Researcher: Which surface of the target, a DUF4349 domain-containing protein from Actinomycetes, does the binder cover?

Target: MATLTACGGGSTTSGSTGGTAATAKTADQVTADITAKIPSAKLFKSYTAADDPNHQLGRPNGYTSKTAFSDSRVPADQAEFAEPDVVERGGSVEVFADEAGAKTRMNYIQEIVKKLPAATEYDYLNGPVLVRVSKLLTPDQAKEYDAALR

Starting binder: DEEEDEEELEEFLEELEEAKRKFESIAKSGKKVSKKEFKEMRKVLSKFINYFKDNPPPGSELIEKAIDILKEIIKLFYKKVDFNKKKKKRKKQ

Here is the predicted structure of the unmutated complex.
């Protein structure tokens, strides 16, 4: 009966050592998590390569998925000039292949904001995920998005 | 492709220069701007600012040029906002 002790032993150590590299969430999944936690947030649009106005989906160093969302706490009269899918209406989720891409994206936006205060927005990172949030929200309201990414 | 990105950037800069000339013309007119016209001007500004945030131009020289043009457009917009406010305040007296 000793022969049965060898039959399963080899596979247990190899199968459990991979800290599974988490498959990065898509912008749709991140937005769903956000809207579950922030009742005022609502998905407006999920982009495909065909309808991405920036033509960045699928490009090297571009985002791999993107959404636009609204936030009903944005004063409608202050945002009425903006197209419905721009950040002023609420925000946008951009997901990158890696954290470096997301950070490079955020750094570019914040350099523009430094030079053009009229372009301001709130930007929050979690790994490869960038959430861009409307300047028309208060800092406390915007911080809810940072918490929701955690 | 880099060649397509450079052509798209050149088109963007041409549109930005045309917008600047349009805002300059409005600023020189001396006329009060209607609420509808202000909404259209803000819409144009929003379009260019968001495009620039989403589409980094290649090279620092082109970035600085785009920023300078945007600064001038923003300045012209607020100059016209202030002009409209001054006309309203005279009416209060």
């Amino acid at each position: 009966m000793a022969t049965l002790t060898a039959c399963g032993g080899g596979s247990t150590t190899s199968g459990s050592t991979g800290g599974t590299a988490a498959t990065a969430k898509t912008a749709d999944q991140v937005t769903a998590d956000i809207t579950a936690k922030i009742p005022s947030a609502k998905l407006f649009k999920s982009y495909t390569a065909a309808d991405d106005p920036n033509h960045q989906l699928g490009r090297p160093n571009g985002y791999t998925s993107k959404t636009a969302f609204s936030d009903s706490r944005v004063p409608a009269d202050q945002a009425e000039f903006a197209e419905p899918d721009v950040v002023e209406r609420g925000g946008s989720v951009e997901v990158f292949a890696d954290e470096a891409g997301a950070k490079t994206r955020m750094n570019y936006i914040q350099e523009i904001v430094k030079k053009l205060p009229a372009a301001t927005e709130y930007d929050y990172l979690n790994g490869p995920v960038l959430v861009r949030v409307s300047k028309l929200l208060t800092p406390d309201q915007a911080k809810e998005y940072d918490a929701a990414l955690r | 492709d880099e060649e397509e990105d450079e052509e798209e950037l050149e088109e963007f800069l041409e549109e930005l220069e045309e917008a600047k000339r349009k805002f300059e013309s409005i600023a020189k007119s001396g006329k009060k701007v209607s609420k509808k016209e202000f909404k259209e001007m803000r819409k144009v500004l929003s379009k260019f600012i968001n495009y620039f945030k989403d589409n980094p131009p290649p090279g620092s020289e082109l970035i600085e040029k785009a920023i300078d043009i945007l600064k001038e457009i923003i300045k012209l917009f607020y100059k016209k906002v202030d002009f409209n406010k001054k006309k309203k305040k005279r009416k209060k007296q």

Modeller: A patch of helices and loops mixing hydrophobic and charged side chains. The binder meets it mainly through helix 2 (including positions 39–54), the following loop (55–58) and helix 3. Three-letter names below denote target residues; binder residues are spelled out. All structures and outcomes are computed, none measured.

Researcher: What about serine 46 to glutamine, phenylalanine 52 to tryptophan and aspartate 54 to threonine?

Modeller: The serine touches Phe81, the phenylalanine Ile112, and the aspartate forms salt bridges with Arg105 and Arg132. This variant is predicted to impair binding greatly. Glutamine reaches Glu88 and tryptophan retains Ile112, but neutral threonine loses both bridges, the likeliest cost.

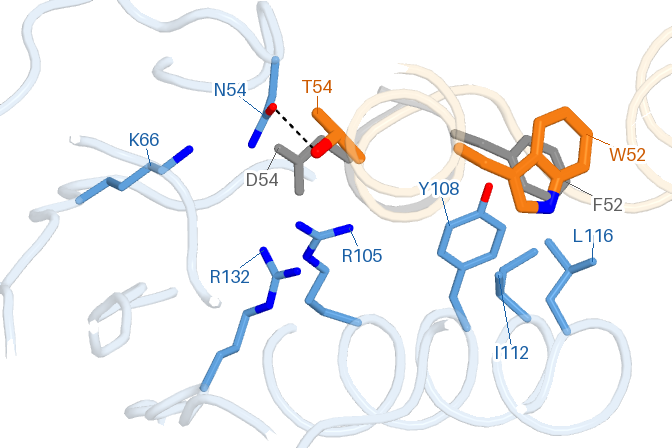
Aspartate 54 to threonine and phenylalanine 52 to tryptophan near Arg105, Ile112 and Arg132, with old side chains gray, new ones orange and target residues blue. The close-ups each come from a single predicted structure, whose polar contacts are dashed; some don't hold up in repeat predictions, and the text doesn't count them.

Researcher: Aspartate 5 to proline in helix 1, isoleucine 49 to leucine and lysine 53 to phenylalanine?

Modeller: The originals contact Arg59, Ala119 and Glu121, respectively. The variant comes out behind in the prediction. Phenylalanine finds Ile109 and Ile112, probably too little compensation for losing all three contacts, two of them salt bridges.

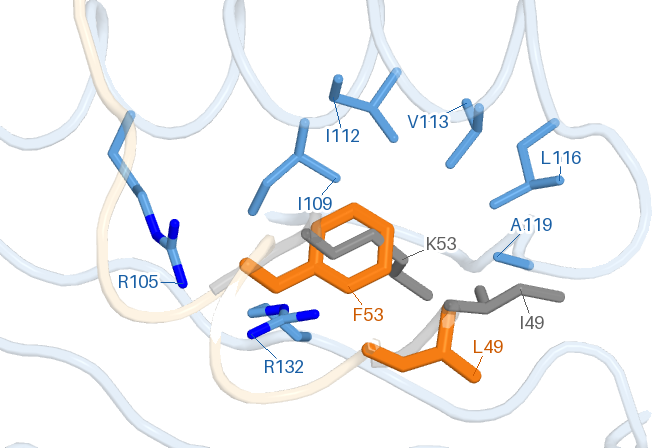
Lysine 53 to phenylalanine and isoleucine 49 to leucine near Ile109, Ile112 and Ala119.

Researcher: Lysine 43 to histidine, lysine 53 to glutamate, asparagine 55 to leucine and proline 56 to tyrosine?

Modeller: The lysines pair with Glu83 and Glu121, asparagine bonds to Asn54, and proline rests on Tyr108. In silico, this underperforms badly. Glutamate attracts Arg132 but faces Glu121, suggesting repulsion.

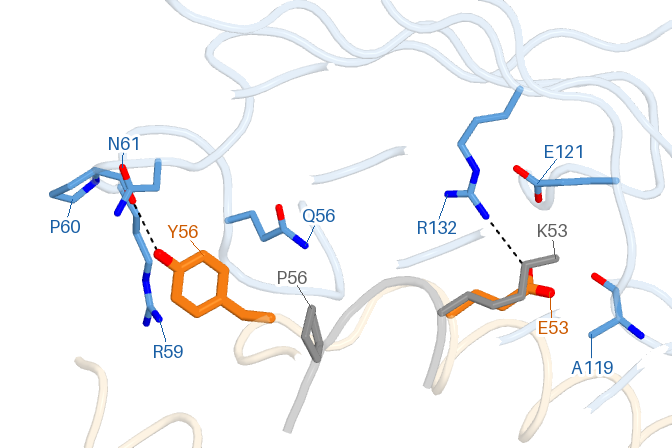
Lysine 53 to glutamate and proline 56 to tyrosine near Gln56, Glu121 and Arg132.

Researcher: Serine 46 to glutamine, phenylalanine 52 to valine, proline 56 to glycine and, in helix 3, lysine 71 to arginine?

Modeller: These touch Phe81, Ile112, Tyr108 and Leu116, respectively. The combination is expected to enhance affinity and becomes the incumbent. Valine retains Ile112, while glutamine hydrogen-bonds to Glu88, glycine's backbone to Tyr108, and arginine to Lys115's backbone. The added bonds may help, though none is tested alone.

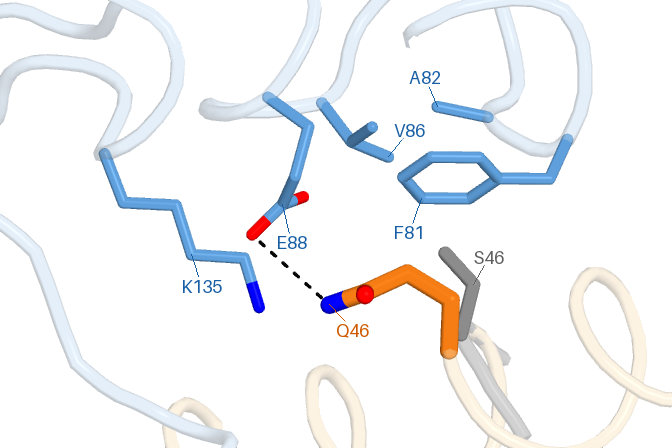
Serine 46 to glutamine near Phe81 and Glu88.

Researcher: Valine 52 to alanine, isoleucine 63 to valine and glutamate 64 to tyrosine?

Modeller: Valine covers Ile112; in helix 3, isoleucine grazes Tyr108 and glutamate pairs with Lys115. The changes are predicted to impair binding. Tyrosine bonds to Glu111 but forfeits the salt bridge, and alanine seems too short for Ile112.

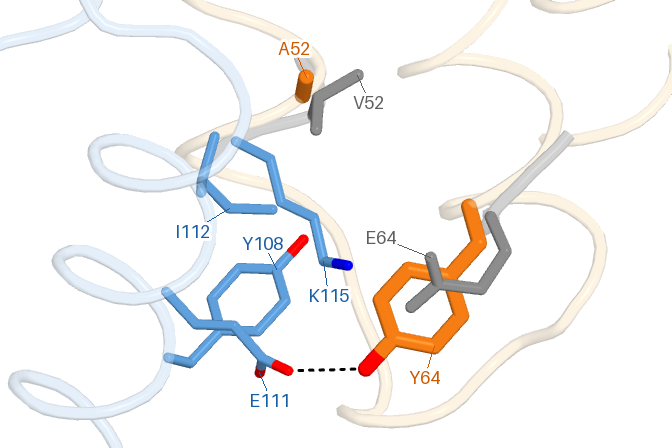
Valine 52 to alanine and glutamate 64 to tyrosine near Glu111, Ile112 and Lys115.

Researcher: Lysine 43 to methionine, asparagine 50 to histidine, asparagine 55 to threonine and isoleucine 63 to threonine?

Modeller: Lysine now lies against Phe81, asparagine 50 bonds to Glu88, and the others make glancing contact. This variant underperforms in silico. Histidine trades Glu88 for Val86, but the contacts offer no firm explanation.

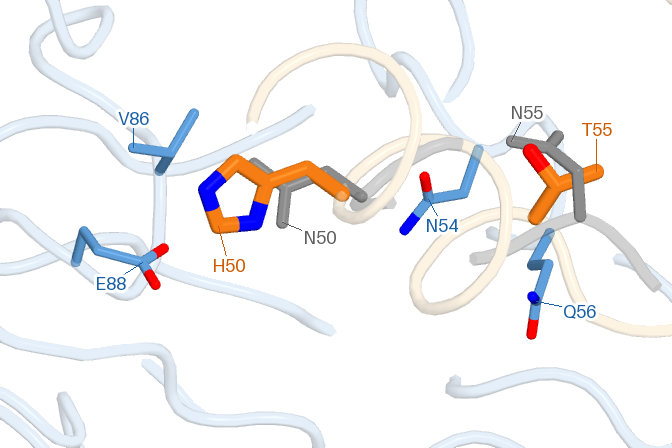
Asparagine 55 to threonine and asparagine 50 to histidine near Asn54, Val86 and Glu88.

Researcher: Aspartate 5 to tryptophan, arginine 42 to tyrosine, valine 52 to tyrosine and proline 58 to leucine?

Modeller: Their partners are Arg59, Phe81, Ile112 and Tyr108, respectively. The prediction puts this behind. Tyrosine 42 bonds to Glu88, but losing the Arg59 bridge and Ile112 packing may outweigh that.

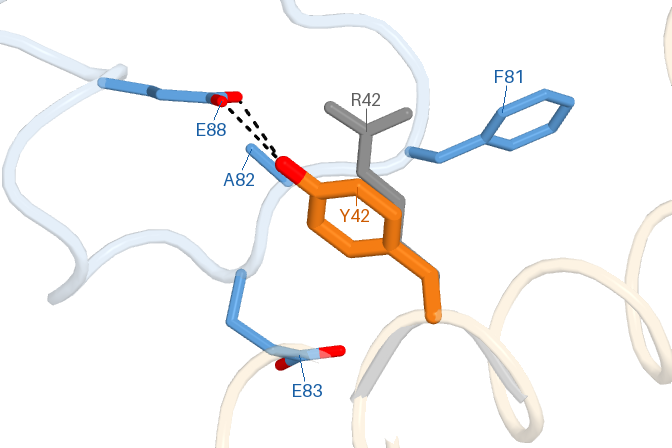
Arginine 42 to tyrosine near Phe81 and Glu88, with the old binder laid onto the new pose.

Researcher: Arginine 42 to alanine, lysine 53 to arginine, glycine 56 to tyrosine and leucine 70 to phenylalanine?

Modeller: The originals meet Phe81, Glu121, Tyr108 and, from helix 3, Leu116. Affinity is expected to be sharply reduced. Arginine 53 adds a bridge to Glu88, while tyrosine exchanges a backbone bond for packing on Thr104 and Tyr108. These contacts do not explain so large a drop.

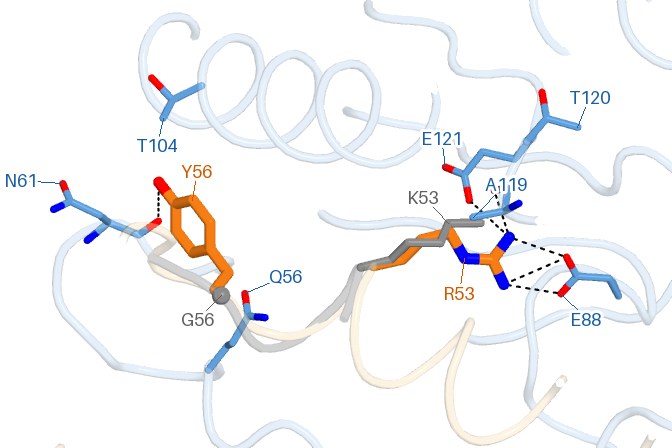
Lysine 53 to arginine and glycine 56 to tyrosine near Glu88, Thr104 and Glu121.

Researcher: Aspartate 5 to arginine, aspartate 54 to lysine and glycine 56 to serine?

Modeller: Aspartate 5 pairs with Arg59, aspartate 54 with Arg105 and Arg132, and glycine bonds to Tyr108. This is predicted to impair binding. The charge reversals erase those bridges and set arginine beside Arg59, probably a poor match for this basic region.

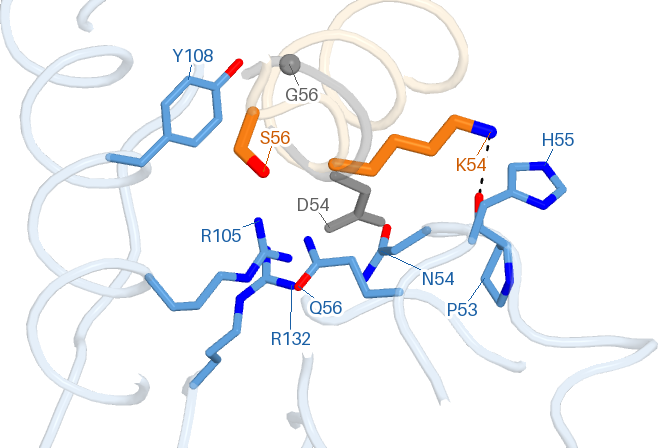
Aspartate 54 to lysine and glycine 56 to serine near Arg105, Tyr108 and Arg132.

Researcher: Lysine 43 to leucine, valine 52 to tyrosine, proline 57 to valine and leucine 70 to tyrosine?

Modeller: They touch Phe81, Ile112, Tyr108 (lightly) and Leu116, respectively. The variant comes out far behind in the prediction. Both tyrosines contact Leu116, and the binder's isoleucine 67 loses Ile112 and Lys115, so the rings may crowd this patch.

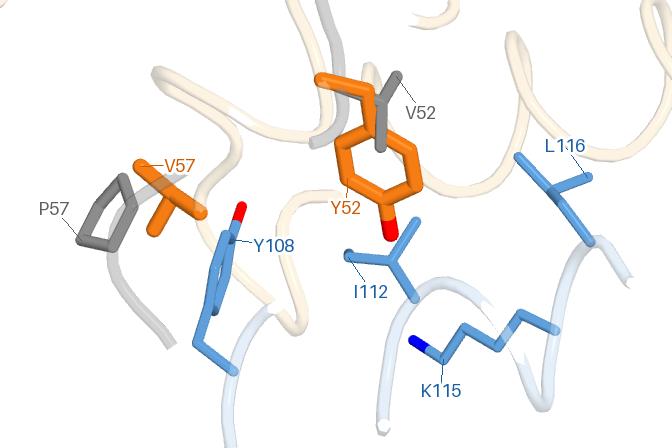
Valine 52 to tyrosine and proline 57 to valine near Tyr108, Ile112 and Leu116.

Researcher: Lysine 39 to leucine, lysine 53 to serine, glycine 56 to alanine and proline 57 to serine?

Modeller: The lysines pair with Glu80 and Glu121; the loop residues meet Tyr108. It underperforms severely in silico. No reliable binding arrangement emerges, so blaming the two removed charges is only a guess.

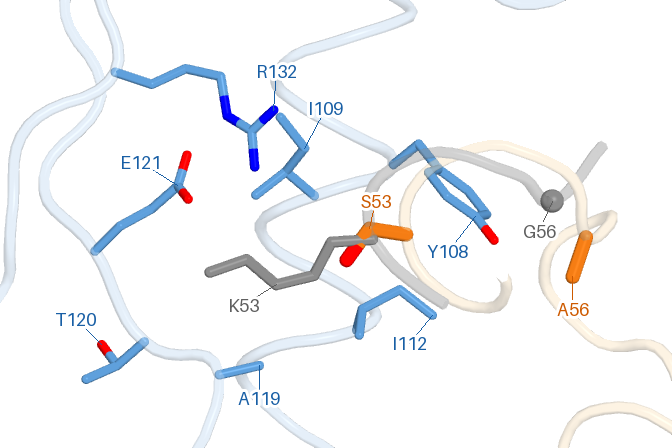
Lysine 53 to serine and glycine 56 to alanine near Tyr108 and Glu121.

Researcher: Glutamate 8 to aspartate, lysine 39 to isoleucine, arginine 71 to valine and isoleucine 74 to lysine?

Modeller: Glutamate, in helix 1, grazes His55; the others meet Glu80, Lys115's backbone and Ala118. These replacements are expected to reduce affinity. The new lysine retains Ala118, but the Glu80 bridge and Lys115 bond disappear, which may explain the decline.

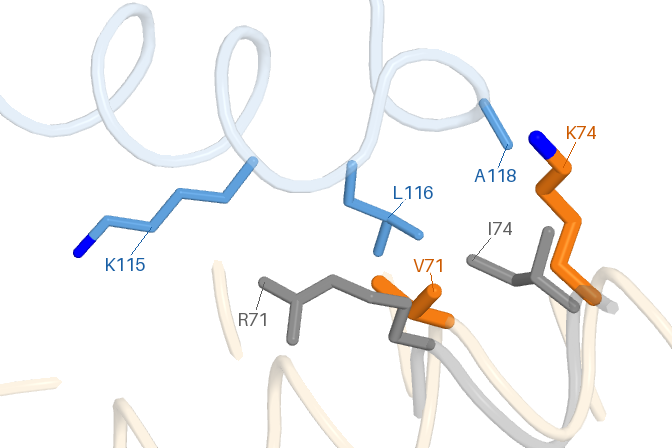
Isoleucine 74 to lysine and arginine 71 to valine near Lys115, Leu116 and Ala118.

Researcher: Asparagine 55 to glutamine, glycine 56 to leucine and proline 57 to tryptophan?

Modeller: Only glycine has a firm contact, with Tyr108. The prediction comes out about level, so the incumbent stays. Leucine settles against Gln56 and Arg105, and tryptophan against Arg59, suggesting an adaptable loop.

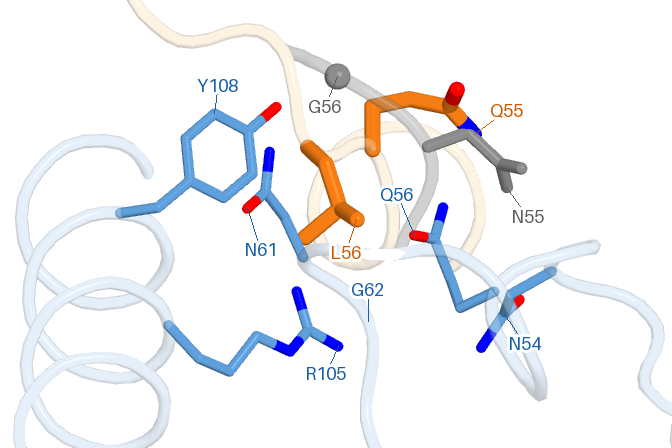
Glycine 56 to leucine and asparagine 55 to glutamine near Gln56, Arg105 and Tyr108.

Researcher: Arginine 42 to glutamine, lysine 43 to arginine, isoleucine 63 to leucine and aspartate 68 to glutamate?

Modeller: The first two flank Phe81, isoleucine brushes Tyr108, and aspartate, in helix 3, has no steady partner. Expected affinity hardly changes, and the incumbent stands. Phe81 stays covered and arginine 43 pairs with Glu83, perhaps offsetting contacts lost elsewhere.

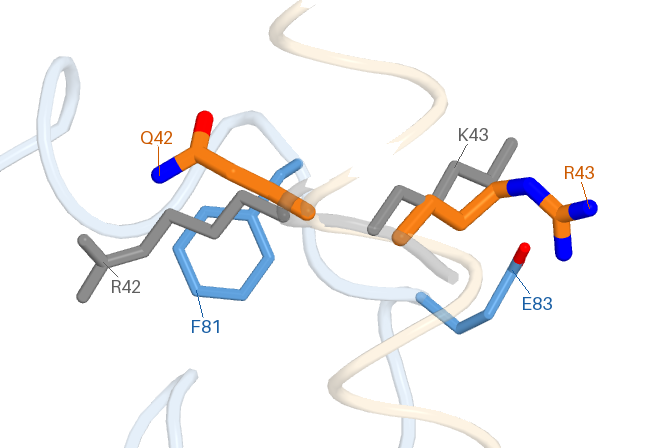
Lysine 43 to arginine and arginine 42 to glutamine near Phe81 and Glu83.

Researcher: Aspartate 1 to serine, lysine 53 to arginine and proline 58 to lysine?

Modeller: The terminal aspartate grazes Arg59, lysine pairs with Glu121, and proline touches Tyr108. This outperforms the incumbent in silico and replaces it. Arginine's broad charged group bridges both Glu88 and Glu121, a plausible gain since the other replacements contact little. It also appeared in a much poorer variant, so context matters. The binder's aspartate 54 loses its Arg105 bridge but keeps Arg132.

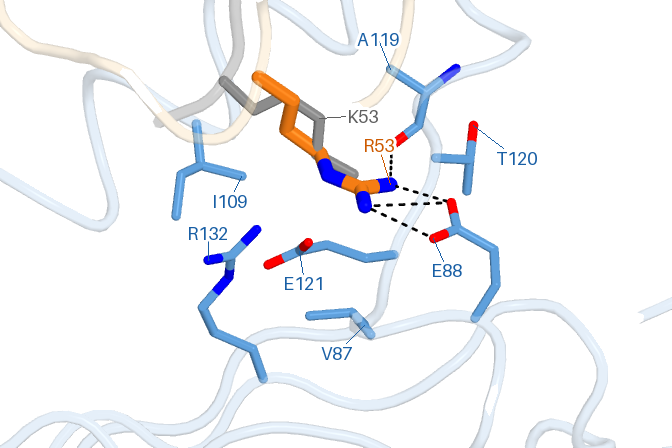
Lysine 53 to arginine near Glu88, Ile109 and Glu121.

Researcher: Arginine 42 to glutamine, lysine 47 to arginine and asparagine 50 to valine?

Modeller: They contact Phe81, Glu83, and Val86 plus Glu88, respectively. Predicted binding is essentially unchanged, leaving the incumbent in place. Packing on Phe81 and Val86 survives, and the lost polar links to Glu83 and Glu88 seem dispensable.

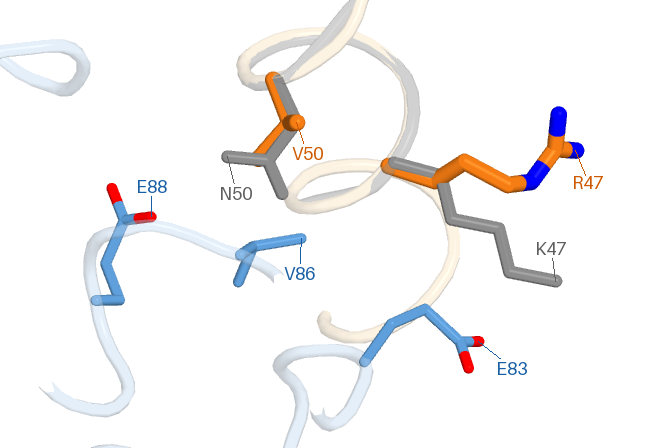
Asparagine 50 to valine and lysine 47 to arginine near Glu83, Val86 and Glu88.

Researcher: Arginine 42 to lysine, arginine 53 to serine and aspartate 54 to asparagine?

Modeller: Position 42 touches Phe81, 53 pairs with Glu88 and Glu121, and 54 with Arg132. The variant is predicted to impair binding heavily. Lysine reaches Glu88, but the binder shifts, probably because both neighbouring charged anchors are gone.

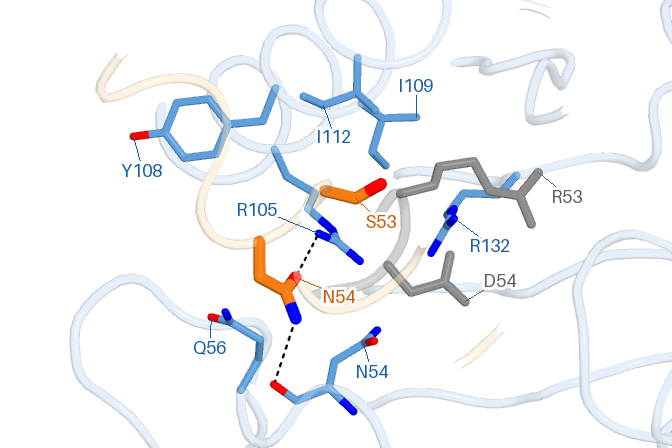
Arginine 53 to serine and aspartate 54 to asparagine near Arg105 and Arg132.

Researcher: Aspartate 5 to leucine, lysine 39 to methionine and arginine 42 to asparagine?

Modeller: The first two pair with Arg59 and Glu80, and arginine covers Phe81. This comes out behind in the prediction. Methionine still touches Glu80, but both bridges vanish and Phe81 contact thins, all plausible costs.

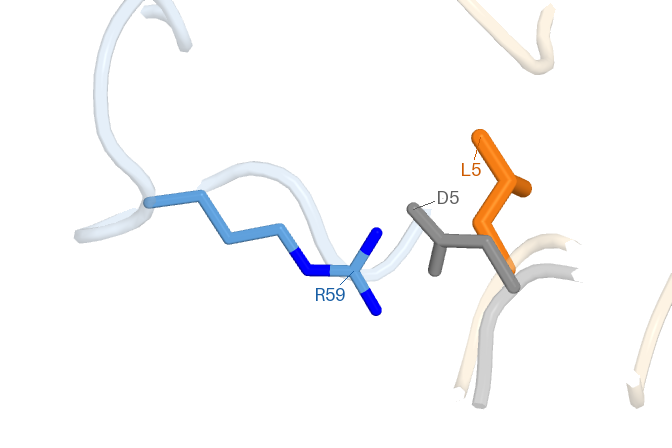
Aspartate 5 to leucine near Arg59.

Researcher: Which design is best overall?

Modeller: The incumbent, carrying serine 1, glutamine 46, valine 52, arginine 53, glycine 56, lysine 58 and arginine 71. It comes out far ahead of the start in the prediction, with a confidently modelled interface.

Final binder: SEEEDEEELEEFLEELEEAKRKFESIAKSGKKVSKKEFKEMRKVLQKFINYVRDNGPKGSELIEKAIDILREIIKLFYKKVDFNKKKKKRKKQ

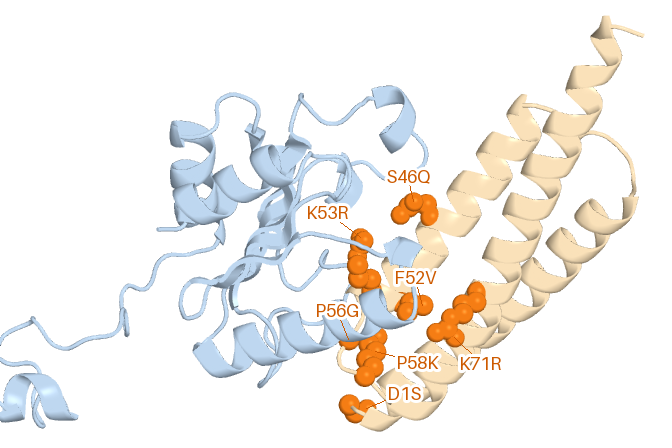
The final complex, with the target pale blue, the binder pale orange and changed side chains as orange spheres.

Researcher: What does this target want from a binder?

Modeller: The predictions favor a long positive side chain at 53, facing Glu88 and Glu121, beside aspartate 54 facing Arg132. Aspartate 5, lysine 39 and glutamate 64 supply further bridges to Arg59, Glu80 and Lys115. Glutamine 46 and arginine 71 offer hydrogen bonds to Glu88 and Lys115's backbone, while valine 52 and leucine 70 suit hydrophobic Ile112 and Leu116. The loop and positions 42, 47 and 50 tolerate some variation. The predictions disfavor neutralizing or reversing the key charges, shrinking 52 to alanine, and introducing bulky rings at 52 or 70, although every replacement was judged alongside others.